Student: The target is a subtilisin inhibitor-like protein from Streptomyces aidingensis, and the site mixes acidic side chains with exposed hydrophobic ones. How can a nanobody satisfy both?

Target: MRREARNRAAAVAVAALALGGIGAPTAAAATPEPPPASELTLRLEALSGPGFLNRDLPREVVLECEPAGGSHPAAQDACRSLLRVGGQFERLSGQGACPDVWEPVLATAEGTWQGRAVSYSEIFGNLCDAAVGTDHVFAF

Starting nanobody: QVQLVESGGGLVQAGGSLRLSCAASGFTVSKYPMAWYRQAPGKEREWVAAIFTRGGSTKYADSVKGRFTISRDNAKNTVYLQMNSLKPEDTAVYYCYVIIDKIYWGQGTQVTVSA

Predicted starting complex, target first:
């Protein structure tokens, strides 16, 4: 009984009165429209060869930077790595050990970085090499 | 156009050494990863070693690690496979490999290791 009455009263208080259209605060946070400074389509695909088996390829994600976003599973970290090298994919590097497995993959990036066109491709010995060698930009 | 020509194969006794060469034309060897494969009779072609563009890093199949060394001479546009401590199991035709717009193979060079 009293709970419903209080809930209705709370709803009334919410109505708009309090803050000139309650939606304002939420809208402010949720409405930035400008496109990200960078938008890249990153792709991994298996290369053909004898005895060659690649399970889950091809894979493709969109990476947005400034602000970080898109479908990349670690967009913030990937953007951070690219910012350190000015968007020059060939300068990406990371630390880590990978198995001596030859399952070559083609890594590609196409799109824009801070307004300039990007067209990058590189062949790595396996998925681990692509991830580690690019400081996890190609970890998806 | 793109050609890979292997040489340096032959007959050698177990414990011996050979150096294979892969002379490349139609592309620059330092710009693409390159590899050696081998095929023993009745078996599938298997990967042996690879050399990459970044810093000349290399990878080896477990069966040859510590015995084989892949290297590159950019001035001669040639990739090498130094094979030491050879075993009869290393007997195969050895192929050079590059991928550019597609996979390119050399003609192969026979390596025979006798007991």
């Amino acid at each position: 009984m009293r709970r419903e009455a209080r809930n209705r009263a709370a709803a009334v208080a919410v109505a708009a009165l309090a803050l000139g259209g309650i939606g304002a605060p939420t809208a402010a946070a949720a409405t930035p429209e400008p496109p990200p400074a960078s938008e890249l389509t990153l792709r991994l695909e298996a290369l053909s060869g004898p005895g060659f088996l690649n399970r889950d390829l091809p894979r493709e994600v969109v990476l947005e930077c400034e602000p970080a976003g898109g479908s990349h599973p670690a967009a913030q970290d990937a953007c951070r790595s690219l910012l350190r090298v000015g968007g020059q994919f060939e300068r990406l590097s990371g630390q880590g050990a990978c198995p001596d497995v030859w399952e070559p993959v083609l890594a590609t990036a196409e799109g824009t970085w801070q307004g300039r066109a990007v067209s990058y491709s590189e062949i790595f010995g396996n998925l681990c090499d692509a991830a580690v060698g690019t400081d996890h930009v190609f970890a998806f | 156009q793109v050609q890979l020509v292997e040489s340096g194969g032959g007959l050698v006794q177990a414990g011996g050494s050979l150096r294979l060469s892969c002379a490349a034309s139609g592309f620059t060897v330092s710009k693409y990863p390159m590899a050696w494969y081998r095929q023993a009779p009745g078996k599938e072609r298997e990967w042996v070693a690879a050399i990459f563009t970044r810093g000349g890093s290399t990878k080896y199949a477990d069966s040859v690690k510590g015995r084989f060394t892949i290297s590159r001479d950019n001035a001669k546009n040639t990739v090498y496979l130094q094979m030491n401590s050879l075993k009869p199991e290393d007997t195969a035709v050895y192929y050079c490999y590059v991928i550019i717009d597609k996979i390119y193979w050399g003609q192969g060079t026979q390596v025979t290791v006798s007991a």

Tutor: All structures and effects on binding here come from a prediction model's assessment of the interface, not from measurement. Each variant is built on, and compared with, the best design so far, the baseline. Changed residues are the binder's, and the residues they touch are the target's. Numbering is sequential along each chain, with no antibody scheme.

Student: What about glycine in place of Ala35 and proline in place of Phe52?

Tutor: Ala35 in CDR1 and Phe52 in CDR2 both touch Trp102, and Phe52 also meets Gly125. Computed binding goes down sharply, and no reliable pose emerges. Proline may distort CDR2, but the changes are not separated.

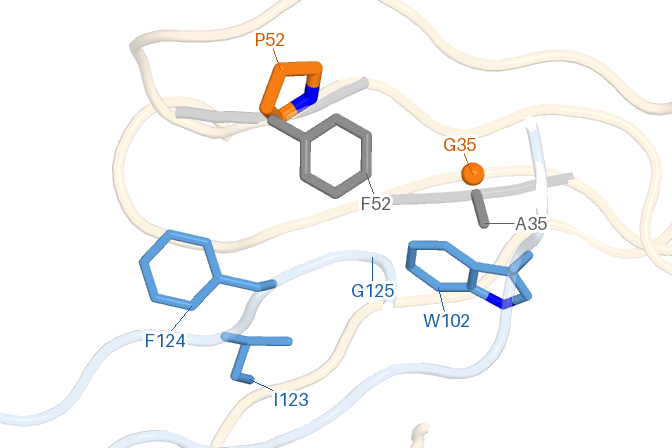
Pro52 and Gly35 laid onto the baseline pose near target Trp102 and Gly125, with old side chains gray, new ones orange and target residues blue. The close-ups each come from a single predicted structure, whose polar contacts are dashed; a bond that most other predictions lack is treated as absent in the text.

Student: Tyrosine in place of Arg54, with isoleucine in place of Lys59?

Tutor: In CDR2, Arg54 forms a salt bridge with Glu122 and hydrogen bonds to the backbone of Phe89, Leu92 and Gly133. Lys59 pairs with Asp100 and Asp129 and bonds to the Pro99 backbone. Predicted affinity decreases greatly. The placement is uncertain, plausibly because two charges facing acids are gone.

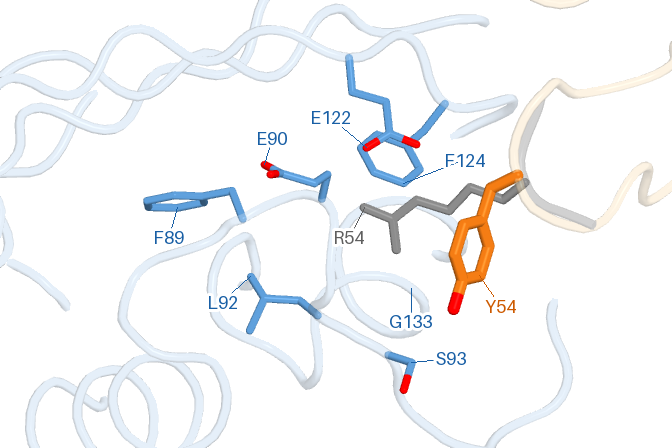
Tyr54 laid onto the baseline pose near target Leu92, Glu122 and Gly133.

Student: Just glutamine in place of Arg54?

Tutor: This tests the Glu122 partner alone. The predicted effect is strongly negative, with no dependable pose. Glutamine can donate hydrogen bonds, but probably lacks the necessary reach and charge.

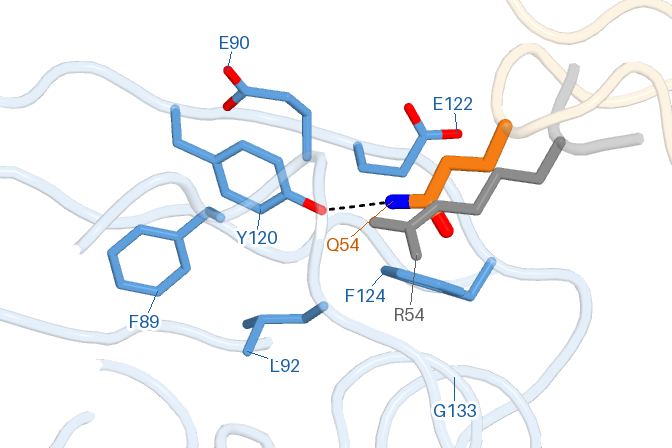
Gln54 with target Phe89, Leu92 and Glu122.

Student: Tyrosine in place of Phe52, and isoleucine in place of Lys59?

Tutor: The ring lies against Trp102, the lysine by the aspartates. The variant is far inferior by the score and cannot be placed reliably. Either the added hydroxyl or the lost charge could be responsible.

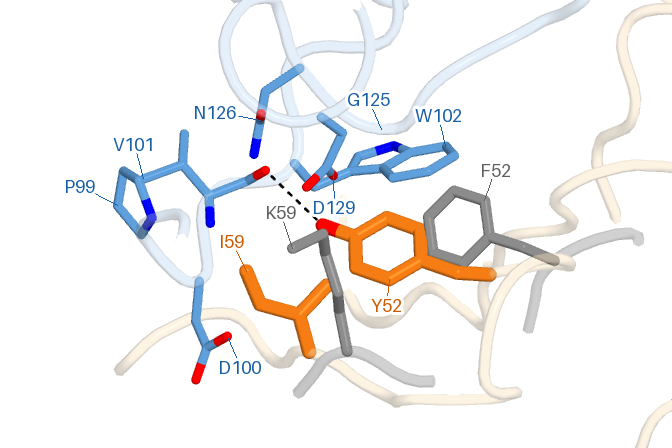
Ile59 and Tyr52 with target Asp100, Trp102 and Asp129.

Student: Phenylalanine in place of Pro33?

Tutor: This CDR1 proline rests on Ile123. Computed binding goes down. The new ring adds Trp102, but the pose shifts and the binder's framework Tyr37 loses its packing and hydrogen bond there, suggesting crowding.

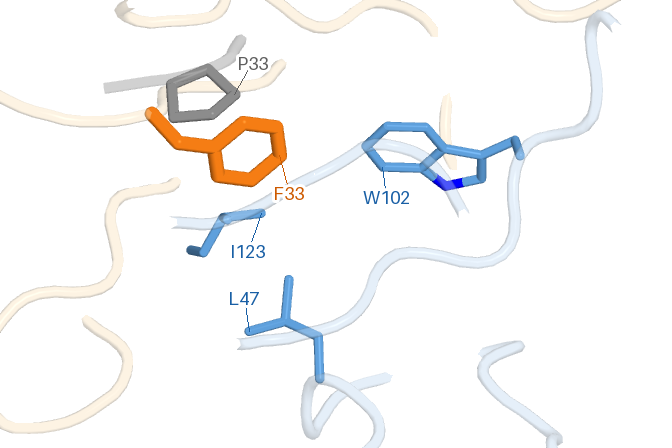
Phe33 with target Trp102 and Ile123.

Student: Histidine in place of Arg54, and arginine in place of Lys59?

Tutor: Both originals form salt bridges. Predicted affinity decreases steeply, leaving no trustworthy pose. Short, mostly neutral histidine is the likelier cause, given the glutamine result.

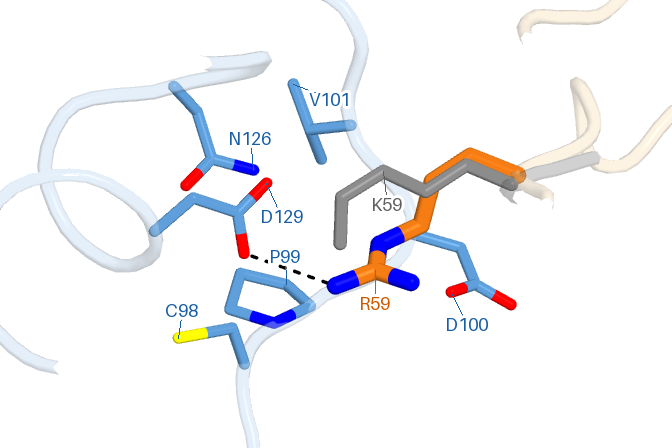
Arg59 with target Pro99, Asp100 and Asp129.

Student: Leucine in place of Pro33, with glutamate in place of Ala50?

Tutor: Pro33 meets Ile123, while Ala50 in CDR2 touches Trp102. By the score this is much inferior, and the pose is unresolved. Burying a charge against tryptophan would be costly, though leucine may also contribute.

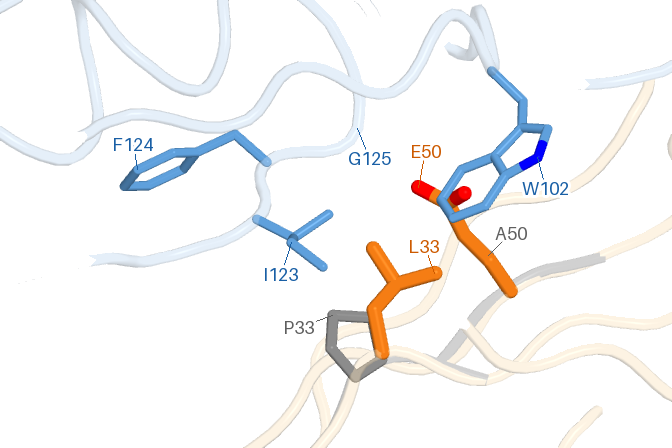
Leu33 and Glu50 laid onto the baseline pose near target Trp102 and Ile123.

Student: Glycine in place of Ala35, and histidine in place of Ile103?

Tutor: Ala35 touches Trp102, and Ile103 in CDR3 touches Ser48. Computed binding is essentially unchanged, so the baseline stays. Histidine bonds to the Ser48 backbone and reaches Gly49 and the target's Phe52, but Gly35 and the binder's Tyr37 no longer lie against Trp102. Gains and losses may cancel.

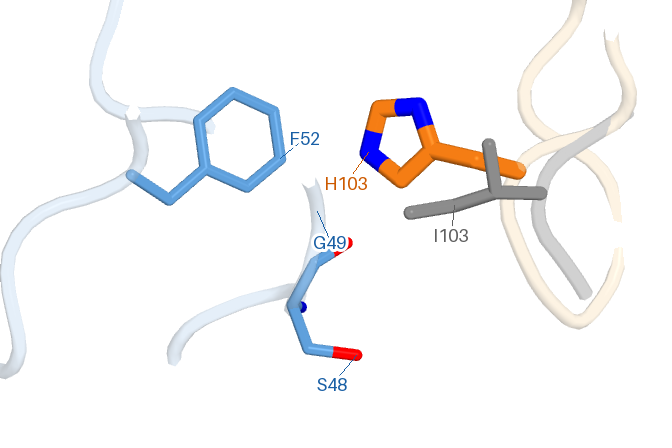
His103 with target Ser48, Gly49 and Phe52.

Student: Glycine in place of Ile103, alone?

Tutor: That removes the side chain meeting Ser48. Predicted affinity increases, and Gly103 enters the baseline. It makes no lasting contact itself, so perhaps it lets CDR3 settle better.

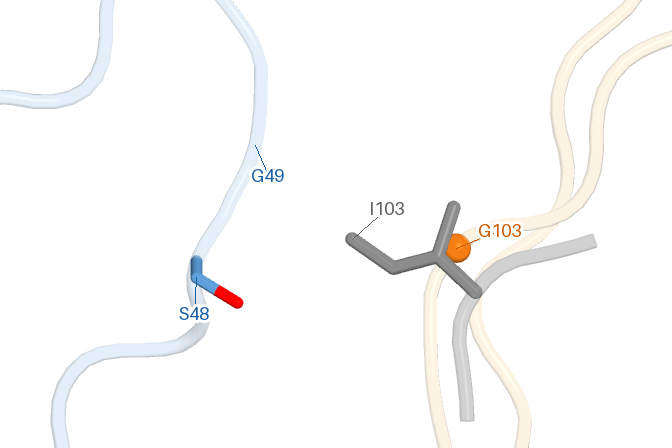
Gly103 with target Ser48 and Gly49.

Student: Arginine in place of both Gly55 and Lys59?

Tutor: Gly55 in CDR2 has no regular partner, and Lys59 now engages Pro99, Asp100 and Asp129. The predicted effect is negative. Arg59 keeps those contacts, Arg55 grazes Ser93 and Gly133, and the binder's Tyr60 backbone bonds to Asp100. None of this explains the decline.

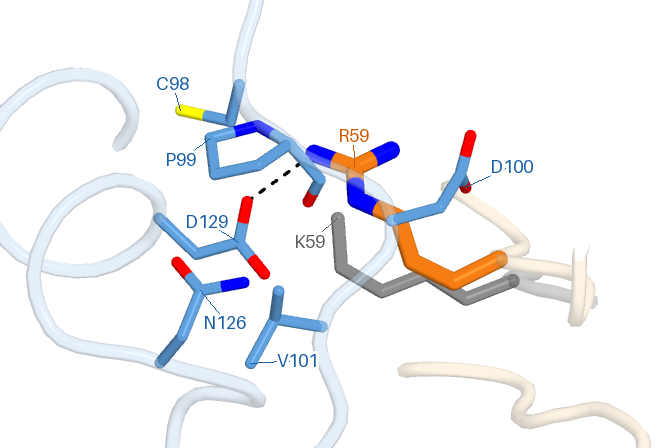
Arg59 with target Pro99, Asp100 and Asp129.

Student: Methionine in place of Thr58, and glutamine in place of Lys59?

Tutor: Thr58 in CDR2 only brushes Asp100, while Lys59 bridges to Asp129. Computed binding goes down a long way. Methionine finds no partner, and glutamine bonds to the Pro99 and Val101 backbone but forms no salt bridge. The missing charge probably matters most.

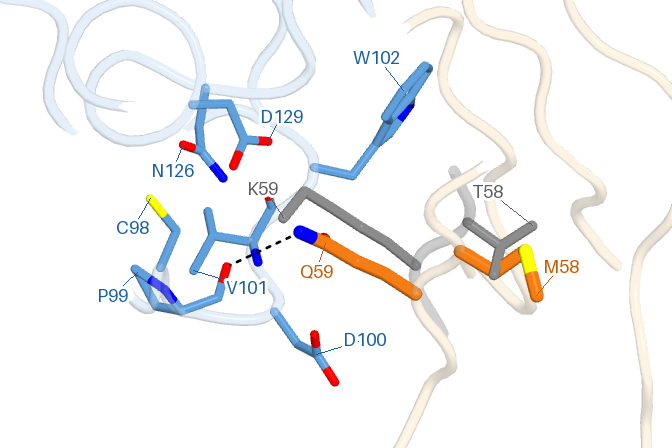
Gln59 and Met58 with target Pro99, Val101 and Asp129.

Student: Glutamate in place of Arg54?

Tutor: Arg54 still pairs with Glu122 and three backbone sites. Predicted affinity decreases drastically, and no clear pose remains. An acid would likely repel both Glu122 and the backbone carbonyls.

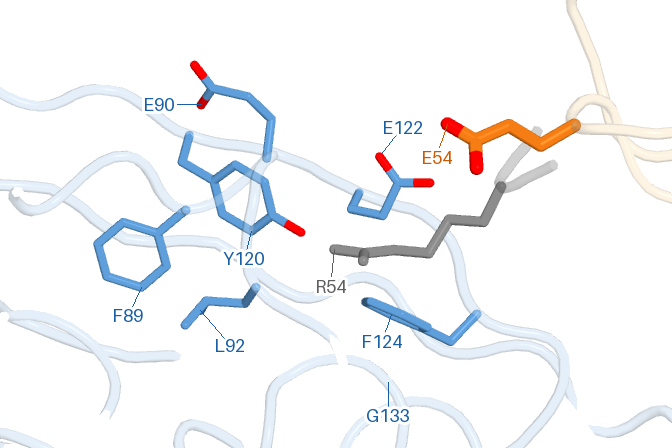
Glu54 with target Leu92, Glu122 and Gly133.

Student: Lysine in place of Thr58, and tryptophan in place of Ile99?

Tutor: Thr58 skims Asp100, and Ile99 in CDR3 now fits among Leu47, Trp102, Pro104 and Ile123. This variant is inferior by the score. Lysine finds no partner, and tryptophan keeps only Leu47 and Ile123, suggesting that its broad ring fits poorly.

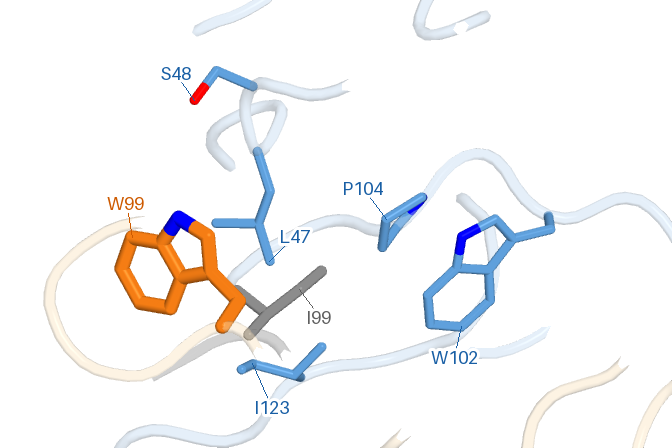
Trp99 with target Leu47, Trp102, Pro104 and Ile123.

Student: Valine in place of Pro33, and arginine in place of Gly55?

Tutor: Pro33 now touches Trp102 and Ile123, while Gly55 is free. The predicted effect is about neutral, and neither change is kept. Arg55 pairs with Glu122 and bonds to the Leu92 and Gly133 backbone, but the binder's Arg54 loses its Leu92 bond, and Val33 and Ala35 miss Trp102. The arginines may simply share one site.

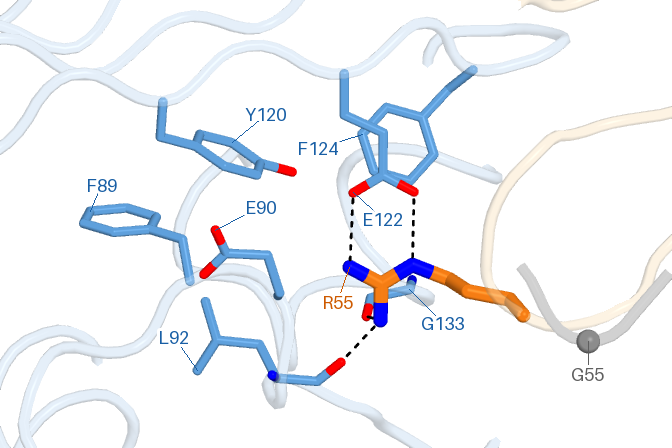
Arg55 with target Leu92, Glu122 and Gly133.

Student: Glutamine in place of Arg54, with histidine in place of Tyr97?

Tutor: Arg54 holds Glu122, and Tyr97 in CDR3 touches Trp102 and bonds to the Ser48 backbone. Computed binding goes down heavily, without a credible pose. Glutamine alone did that earlier, so histidine's effect is unknown.

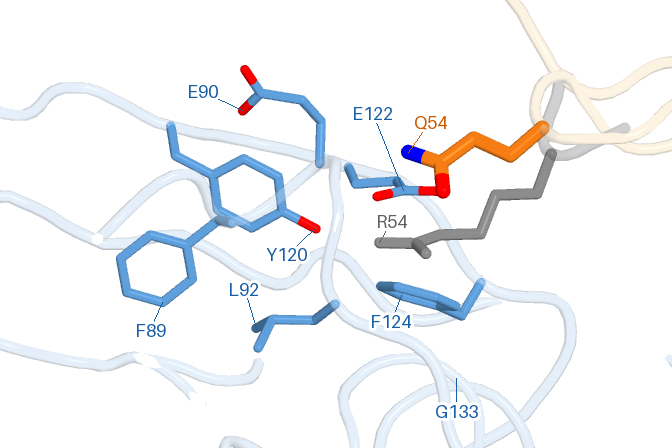
Gln54 laid onto the baseline pose near target Leu92 and Glu122.

Student: Glycine in place of Ala35, and lysine in place of Arg54?

Tutor: Their partners include Trp102 and Glu122, respectively. The predicted effect is strongly negative. Glycine loses Trp102; lysine keeps the Leu92 and Gly133 bonds but loses the Phe89 bond and the salt bridge. Since Gly35 appeared in a neutral variant, I infer that charge alone cannot replace arginine's forked donor group.

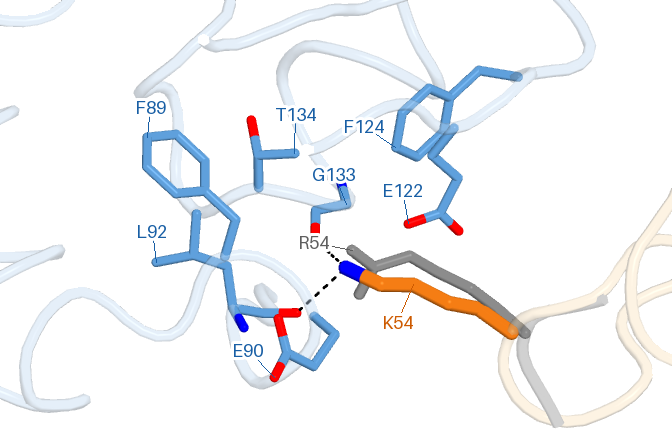
Lys54 with target Phe89, Leu92, Glu122 and Gly133.

Student: Valine in place of Phe52, and arginine in place of Lys59?

Tutor: Phe52 covers Trp102 and Gly125, and Lys59 pairs with Asp129. The variant is superior by the score, and both changes join the baseline. Valine lightly contacts Gly125 and Asp129, and arginine preserves lysine's contacts. The binder's Thr53, Arg54 and Tyr60 gain hydrogen bonds to Glu122, Tyr120 and Asp100, respectively. A smaller residue may let CDR2 sit closer, but neither change is isolated.

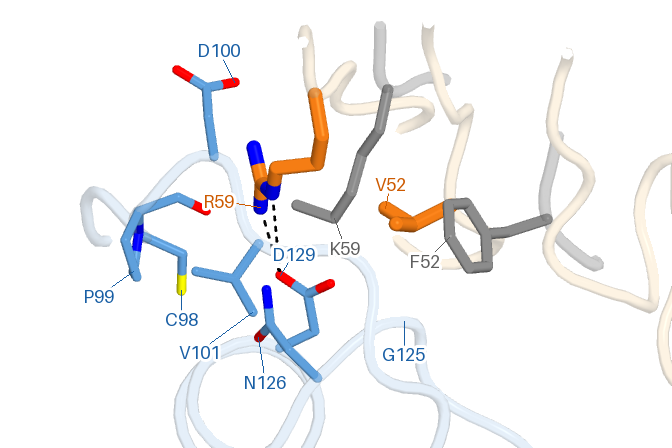
Arg59 and Val52 with target Asp100, Gly125 and Asp129.

Student: Arginine in place of Gly55, and glutamate in place of Lys102?

Tutor: Neither Gly55 nor CDR3's Lys102 contacts the target consistently. Predicted affinity increases, and both changes are kept. Arg55 rests on Ser93, while Glu102 has no partner. The binder's Val52 gains Trp102 and a backbone-to-backbone bond with Gly125, although Thr53 loses its Glu122 bond and Arg54 its Phe89 and Leu92 bonds. Given Arg55's mixed showing, the cause is unclear.

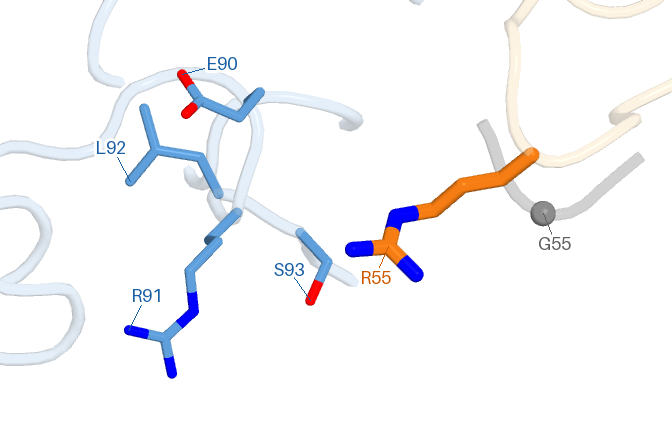
Arg55 with target Leu92 and Ser93.

Student: Which design is best overall?

Tutor: That last one, carrying Val52, Arg55, Arg59, Glu102 and Gly103. It is far superior to the start by the score, with a confidently predicted interface.

Final nanobody: QVQLVESGGGLVQAGGSLRLSCAASGFTVSKYPMAWYRQAPGKEREWVAAIVTRRGSTRYADSVKGRFTISRDNAKNTVYLQMNSLKPEDTAVYYCYVIIDEGYWGQGTQVTVSA

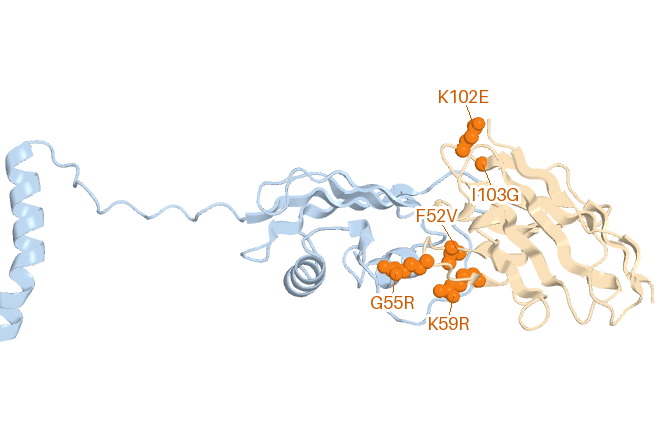
The final complex, target pale blue and binder pale orange, with changed side chains as orange spheres.

Student: So what does this target want?

Tutor: The predictions favor a snug, uncharged cradle for the target's Trp102, built from the binder's Pro33, Ala35, Tyr37, Trp47, Ala50, Val52 and Tyr97. Nearby, the binder's Ile99 covers Leu47 and Pro104, and its Trp105 meets Pro50.

For the target's acids, they favor long, positive side chains: arginine or lysine at binder position 59 for Asp129, Lys65 for Asp100, and above all Arg54 beside Glu122. Every variant replacing that arginine loses much computed binding, although its hydrogen bonds vary between baselines.

They favor glycine over isoleucine at binder position 103 and disfavor a bulky ring at 33. Paired changes also caution, less firmly, against tryptophan at 99, an acid at 50, proline or tyrosine at 52, and a neutral residue at 59.